# A minibinder for a MoaD/ThiS family protein

Target, a MoaD/ThiS family protein from Nitrososphaerota: MITVRLLGGVKKIVGQELIRITEPVVKVSYIMDLLRKNAAEPARLNFDNVVIAVNGVDCSILGGMDASAKEGDEVTVVTIVHGGGTAF

Starting binder, 93 residues: SPMDILKLATEITVILLDHYKGDPEASGLIKLLVFLVREVGKGEHFEEYAEKIKAVVEELLGIVKGRIKTKKQLRIYEEIKSKHDKYLEAVAN

The target's site combines a hydrophobic patch (Val51, Val78, Ile80), a loop from Asn55 to Asp58, and a helical stretch carrying Ser60 and Ile61. The binder meets it with its first two helices and the loop between them. All structures and statements about binding here are predictions from a modelled interface, not measurements.

Each mutant is built on the baseline, the best design so far. Target residues are labelled as such, and all others are the binder's.

## The two helices and their connecting loop

Problem: Lys7 lies against target Gly56 and Val57, while Leu17 and Val34 cover the hydrophobic patch. What do K7T, L17I and V34Y do?

Solution: Predicted binding is weaker, and no reliable pose emerges. The patch may fit isoleucine or bulky tyrosine poorly, but the changes cannot be separated.

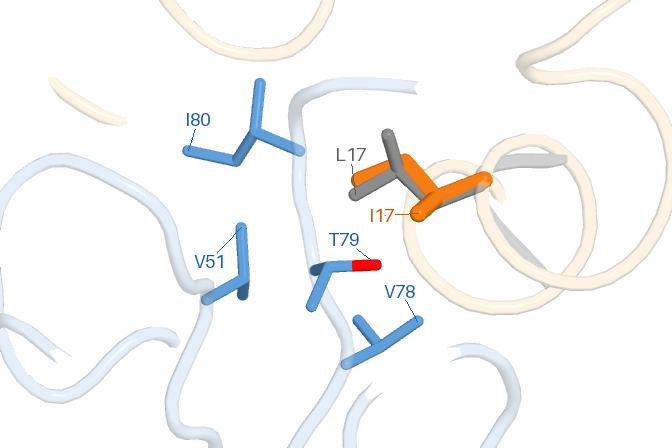
L17I overlaid on the baseline pose near target Val51, Val78 and Ile80, with the old side chain gray, the new orange and target residues blue. In every panel, a dashed line is a polar contact in that particular model; some don't hold up in repeat predictions, and the text doesn't count them.

Problem: Leu6 touches target Ile61, Lys21 hydrogen-bonds to target Thr79, and Lys31 grazes target Ile80. How do L6Y, K21R and K31I fare?

Solution: The mutant is predicted to bind much more weakly, and its placement is uncertain. Larger side chains at 6 and 21 may crowd the interface.

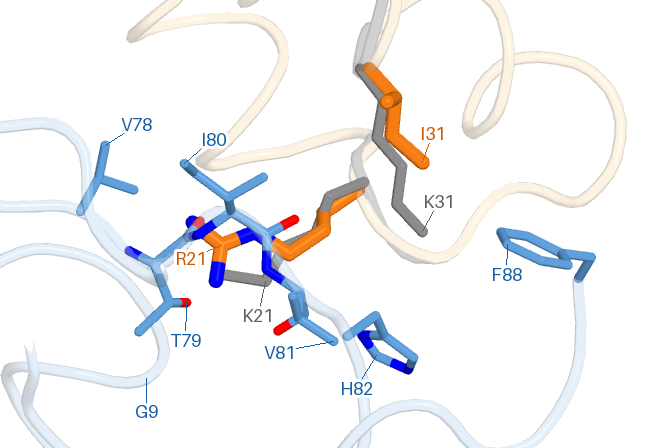
K21R and K31I overlaid on the baseline pose near target Thr79, Ile80 and Val81.

Problem: Thr10 hydrogen-bonds to the target's Asp58 backbone, while Lys31 and Val37 graze target Ile80 and Ile61, respectively. What follows from T10K, K31Q and V37I?

Solution: Predicted affinity is about the same, so the baseline stays. The binder adopts another pose, with Gln31 brushing target Asn55 and Gly56, and no lasting contact from Lys10 or Ile37. These contacts do not explain the tie.

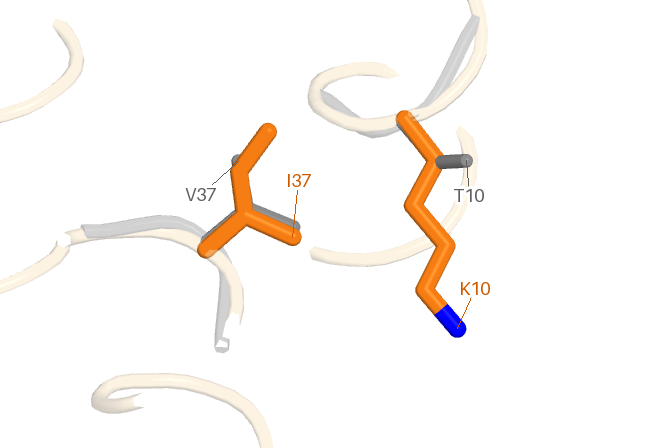
T10K and V37I, with the baseline overlaid on the mutant's pose.

Problem: Lys7 rests on the target's Gly56 and Val57, whereas Asp4 and Gly62 make no regular contact. What about D4E, K7R and G62K?

Solution: Predicted binding is essentially unchanged, and nothing is kept. Arg7, also long and positive, touches the same residues, and the other two stay off the target, which probably explains the similarity.

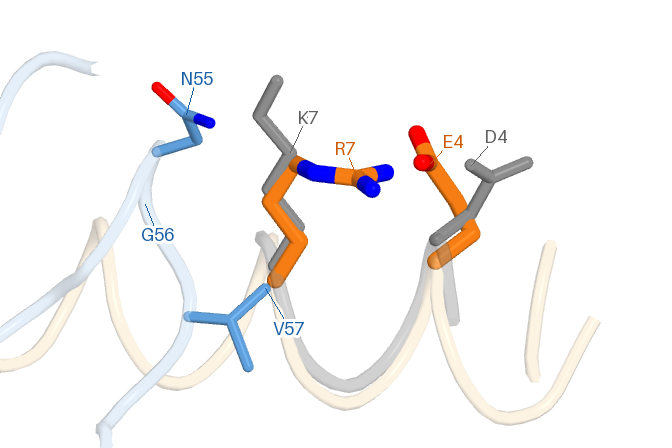
K7R and D4E, with target Asn55, Gly56 and Val57.

Problem: Arg38 forms a salt bridge with target Asp58 and hydrogen bonds with target Ser60 and the target's Val50 backbone. Glu11 and Lys31 make only glancing contacts. What comes of E11A, K31Y and R38Y?

Solution: Predicted affinity decreases sharply, with no dependable pose. Uncharged tyrosine cannot replace the salt bridge, making R38Y a plausible cause.

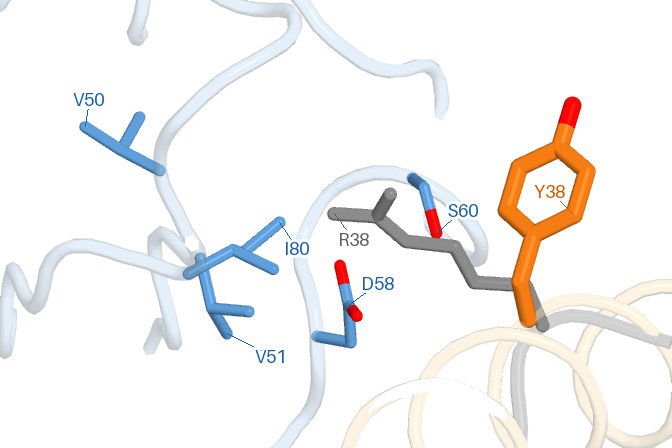
R38Y overlaid on the baseline pose near target Val50, Asp58 and Ser60.

Problem: Leu17 sits on the hydrophobic patch, Lys21 meets target Thr79 and Val81, and Lys31 skims target Ile80. What do L17Y, K21Q and K31A bring?

Solution: Predicted binding is far weaker, and the mutant cannot be placed reliably. Tyrosine may be too large for leucine's place, though the other changes could contribute.

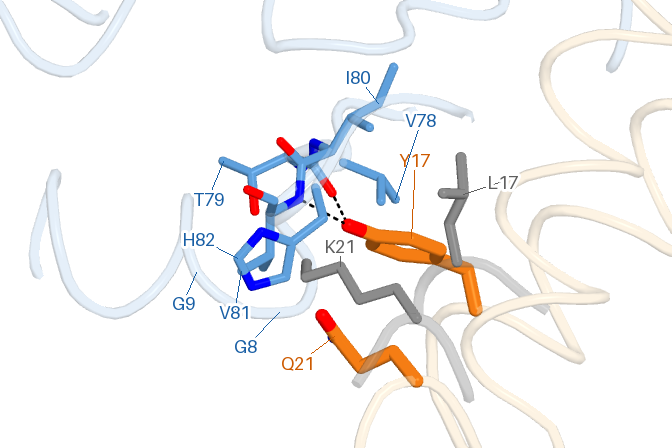
L17Y and K21Q near target Val78, Thr79, Ile80 and Val81.

Problem: Lys7 contacts target Gly56 and Val57, and Leu17 contacts target Val51, Val78 and Ile80. How does K7R with L17M compare?

Solution: This mutant is predicted to bind much more weakly and has no settled pose. Since K7R is tolerated in an earlier mutant, L17M is the likelier cause. The patch seems to need leucine's branched shape as well as its hydrophobicity.

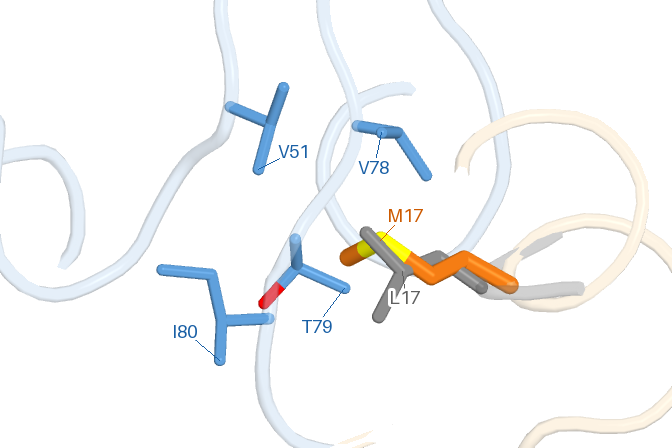
L17M near target Val51, Val78 and Ile80.

Problem: Lys21, in the connecting loop, hydrogen-bonds to the backbone and side chain of target Thr79 and leans on target Val81. What does K21G do alone?

Solution: Predicted affinity increases greatly, and this mutant becomes the baseline. Gly21 only brushes target Val81, so its contacts do not explain the gain. Glycine may let the loop turn more easily, or spare the cost of immobilizing a long, charged side chain.

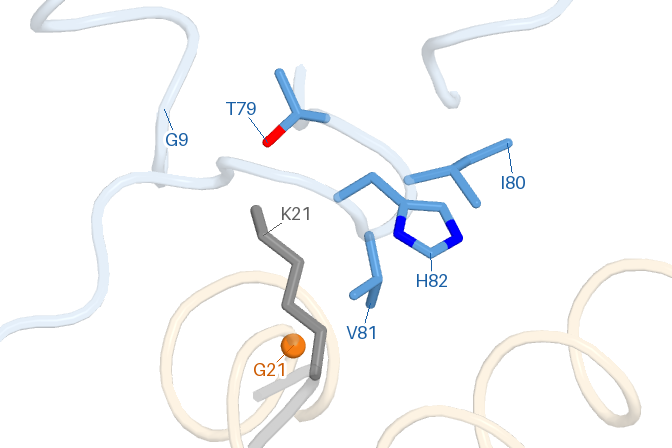
K21G near target Thr79 and Val81.

## Polar contacts and the first helix

Problem: Asp18 touches target Leu7 and hydrogen-bonds to the target's Gly8 backbone, while Arg38 pairs with target Asp58. What happens with D18P and R38N?

Solution: Predicted binding is much weaker. The pose shifts, and neither new residue keeps hold of the target. Short, neutral asparagine probably cannot stand in for arginine, and proline may disturb the first helix.

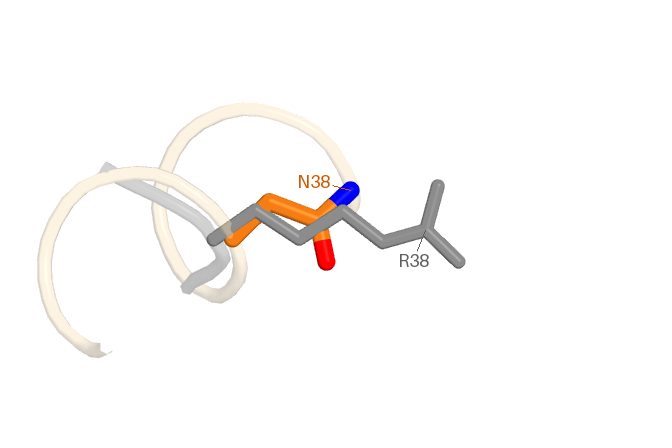
R38N, with the baseline overlaid on the mutant's pose.

Problem: Thr10 and Asp18 hydrogen-bond to the target backbone at Asp58 and Gly8, respectively, and Asp23 has no regular partner. What about T10H, D18R and D23L?

Solution: Predicted affinity decreases steeply, leaving no trustworthy pose. The larger residues at 10 and 18 may disrupt both hydrogen bonds.

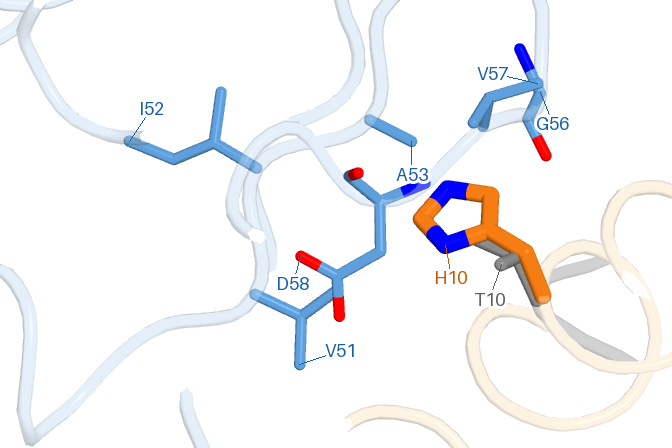
T10H overlaid on the baseline pose near target Gly56, Val57 and Asp58.

Problem: Leu6 rests against target Ile61, and Lys7 against target Gly56 and Val57. How do L6G and K7R fare?

Solution: The mutant is predicted to bind more tightly, and both changes carry forward. Gly6 scarcely reaches target Ile61, Arg7 keeps lysine's contacts, and Glu11 now settles against target Gly56. The helix may sit closer to that loop, but neither change can be credited alone.

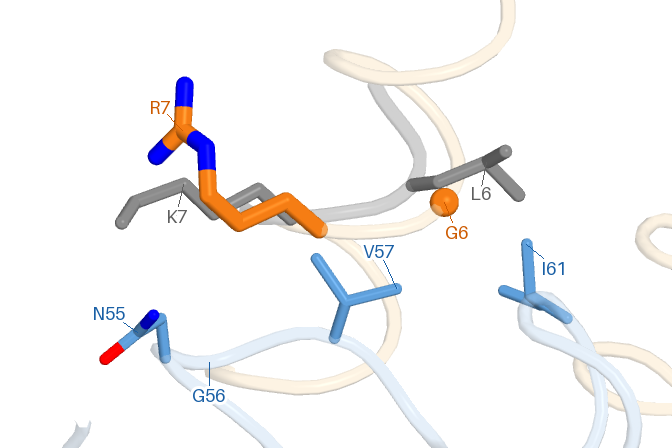
K7R and L6G near target Gly56, Val57 and Ile61.

Problem: Met3 covers target Val57 and Ile61, Glu11 meets target Gly56, and Gly22 lacks a steady contact. What follows from M3R, E11R and G22A?

Solution: Predicted binding is far weaker. Arg3 and Ala22 have no lasting contact, Arg11 only grazes target Asn55 and Gly56, and Arg7 loses target Gly56. Charged arginine probably suits methionine's hydrophobic spot poorly, and three arginines on one helix face may repel each other.

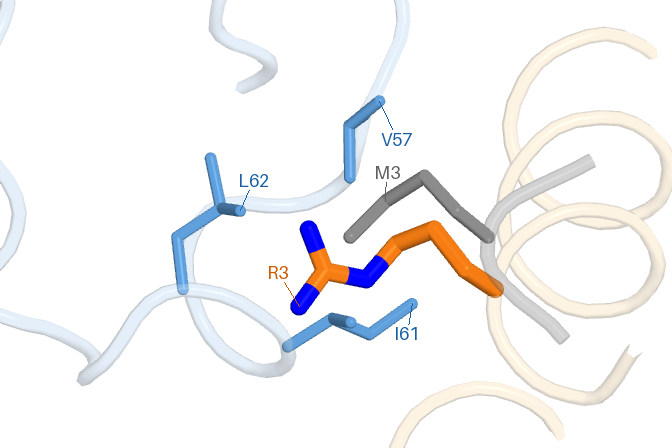
M3R near target Val57, Ile61 and Leu62.

## The second helix and the interface rim

Problem: Asp18 meets target Leu7 and Gly8, and Arg38 engages target Phe47, Val50, Asp58 and Ser60. What do D18P and R38K do?

Solution: Predicted affinity decreases. Lys38 retains the salt bridge and backbone hydrogen bonds, while Pro18 touches target Leu7 and Val78 but drops the bond to target Gly8. Leu17 also trades target Val51 for target Thr79. These losses may outweigh new contacts from Arg7 and Lys31.

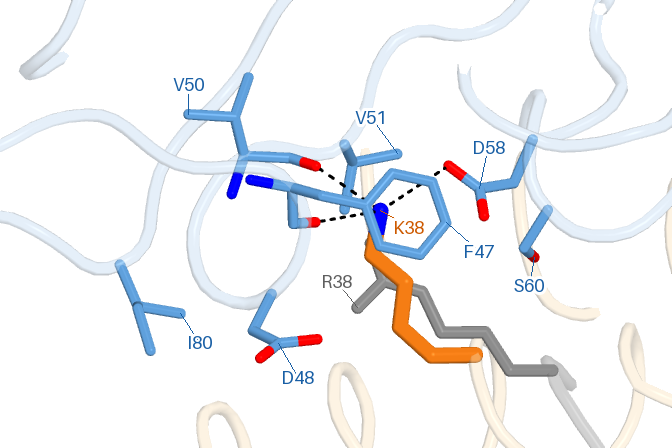
R38K near target Phe47, Asp48, Val50, Asp58 and Ser60.

Problem: Gly6 skims target Ile61, while Val40 and Glu51 make no regular contact. How do G6L, V40A and E51A compare?

Solution: Predicted binding is stronger, making this the baseline. Leu6 again presses on target Ile61, Arg7 hydrogen-bonds to the target's Asn55 backbone, Lys31 rests on target Ile80, and Arg38 lies against target Asp58. Restored hydrophobic contact may help, but the earlier gain with Gly6 leaves room for indirect effects from the alanines.

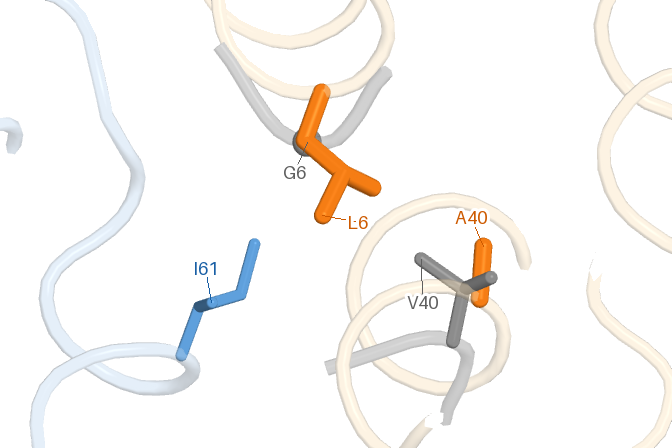
G6L and V40A, with target Ile61.

Problem: Arg7 bonds to target Asn55, Gly21 brushes target Val81, and Lys31 lies on target Ile80. What comes of R7L, G21F and K31I?

Solution: The mutant is predicted to bind far more weakly, with an uncertain pose. Leucine's side chain cannot hydrogen-bond, and phenylalanine may undo the loop freedom that glycine allows.

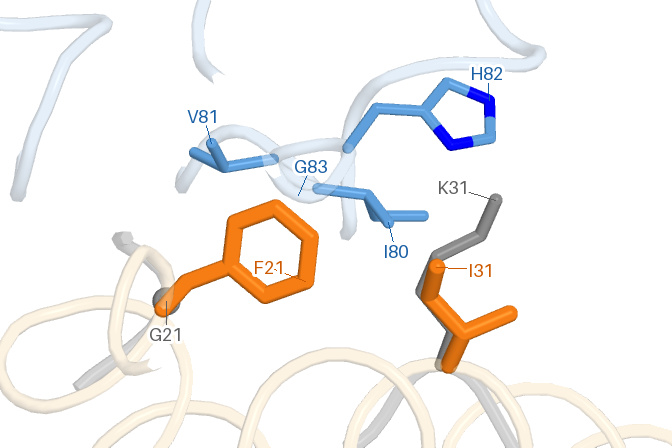
K31I and G21F overlaid on the baseline pose near target Ile80, Val81 and His82.

Problem: Met3 touches target Val57, and Arg38 bonds to target Val50, Asp58 and Ser60. What happens with M3Q and R38K?

Solution: Predicted affinity decreases greatly, and no reliable pose remains. Polar glutamine may cover the valine poorly, and lysine offers fewer hydrogen-bond donors than arginine. Either could matter.

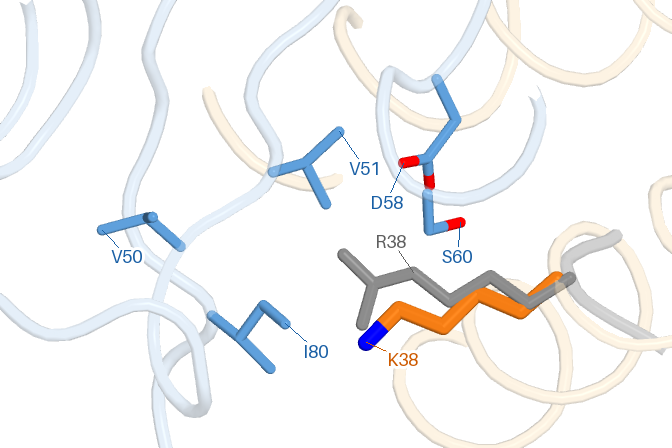
R38K overlaid on the baseline pose near target Val50, Asp58 and Ser60.

## The whole interface

The best design overall: SPMDILRLATEITVILLDHYGGDPEASGLIKLLVFLVREAGKGEHFEEYAAKIKAVVEELLGIVKGRIKTKKQLRIYEEIKSKHDKYLEAVAN

It carries K7R, K21G, V40A and E51A, and is predicted to bind much more tightly than the start, with a confidently modelled interface.

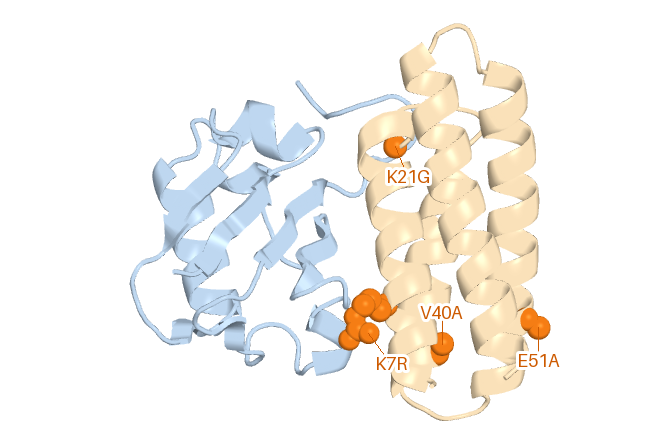
The final complex, with the target pale blue, the binder pale orange and side chains differing from the start as orange spheres.

The predictions favor closely fitted hydrophobic side chains: Leu17, with Val14 and Val34, on the target's Val51, Val78 and Ile80 patch, and Met3 on target Val57. Position 6, beside target Ile61, accepts leucine or glycine.

Among polar contacts, they favor Arg38 facing target Asp58 and Ser60, with Arg7, Thr10 and Asp18 hydrogen-bonding to the target backbone. Glycine at 21 is the only change whose predicted benefit is isolated, and it shows that more contacts need not make a better design.

They disfavor mutants that replace Leu17 or Arg38, even conservatively, or that place a polar residue at 3, proline at 18 or a bulky residue at 21, although each of these warnings rests on changes made in combination.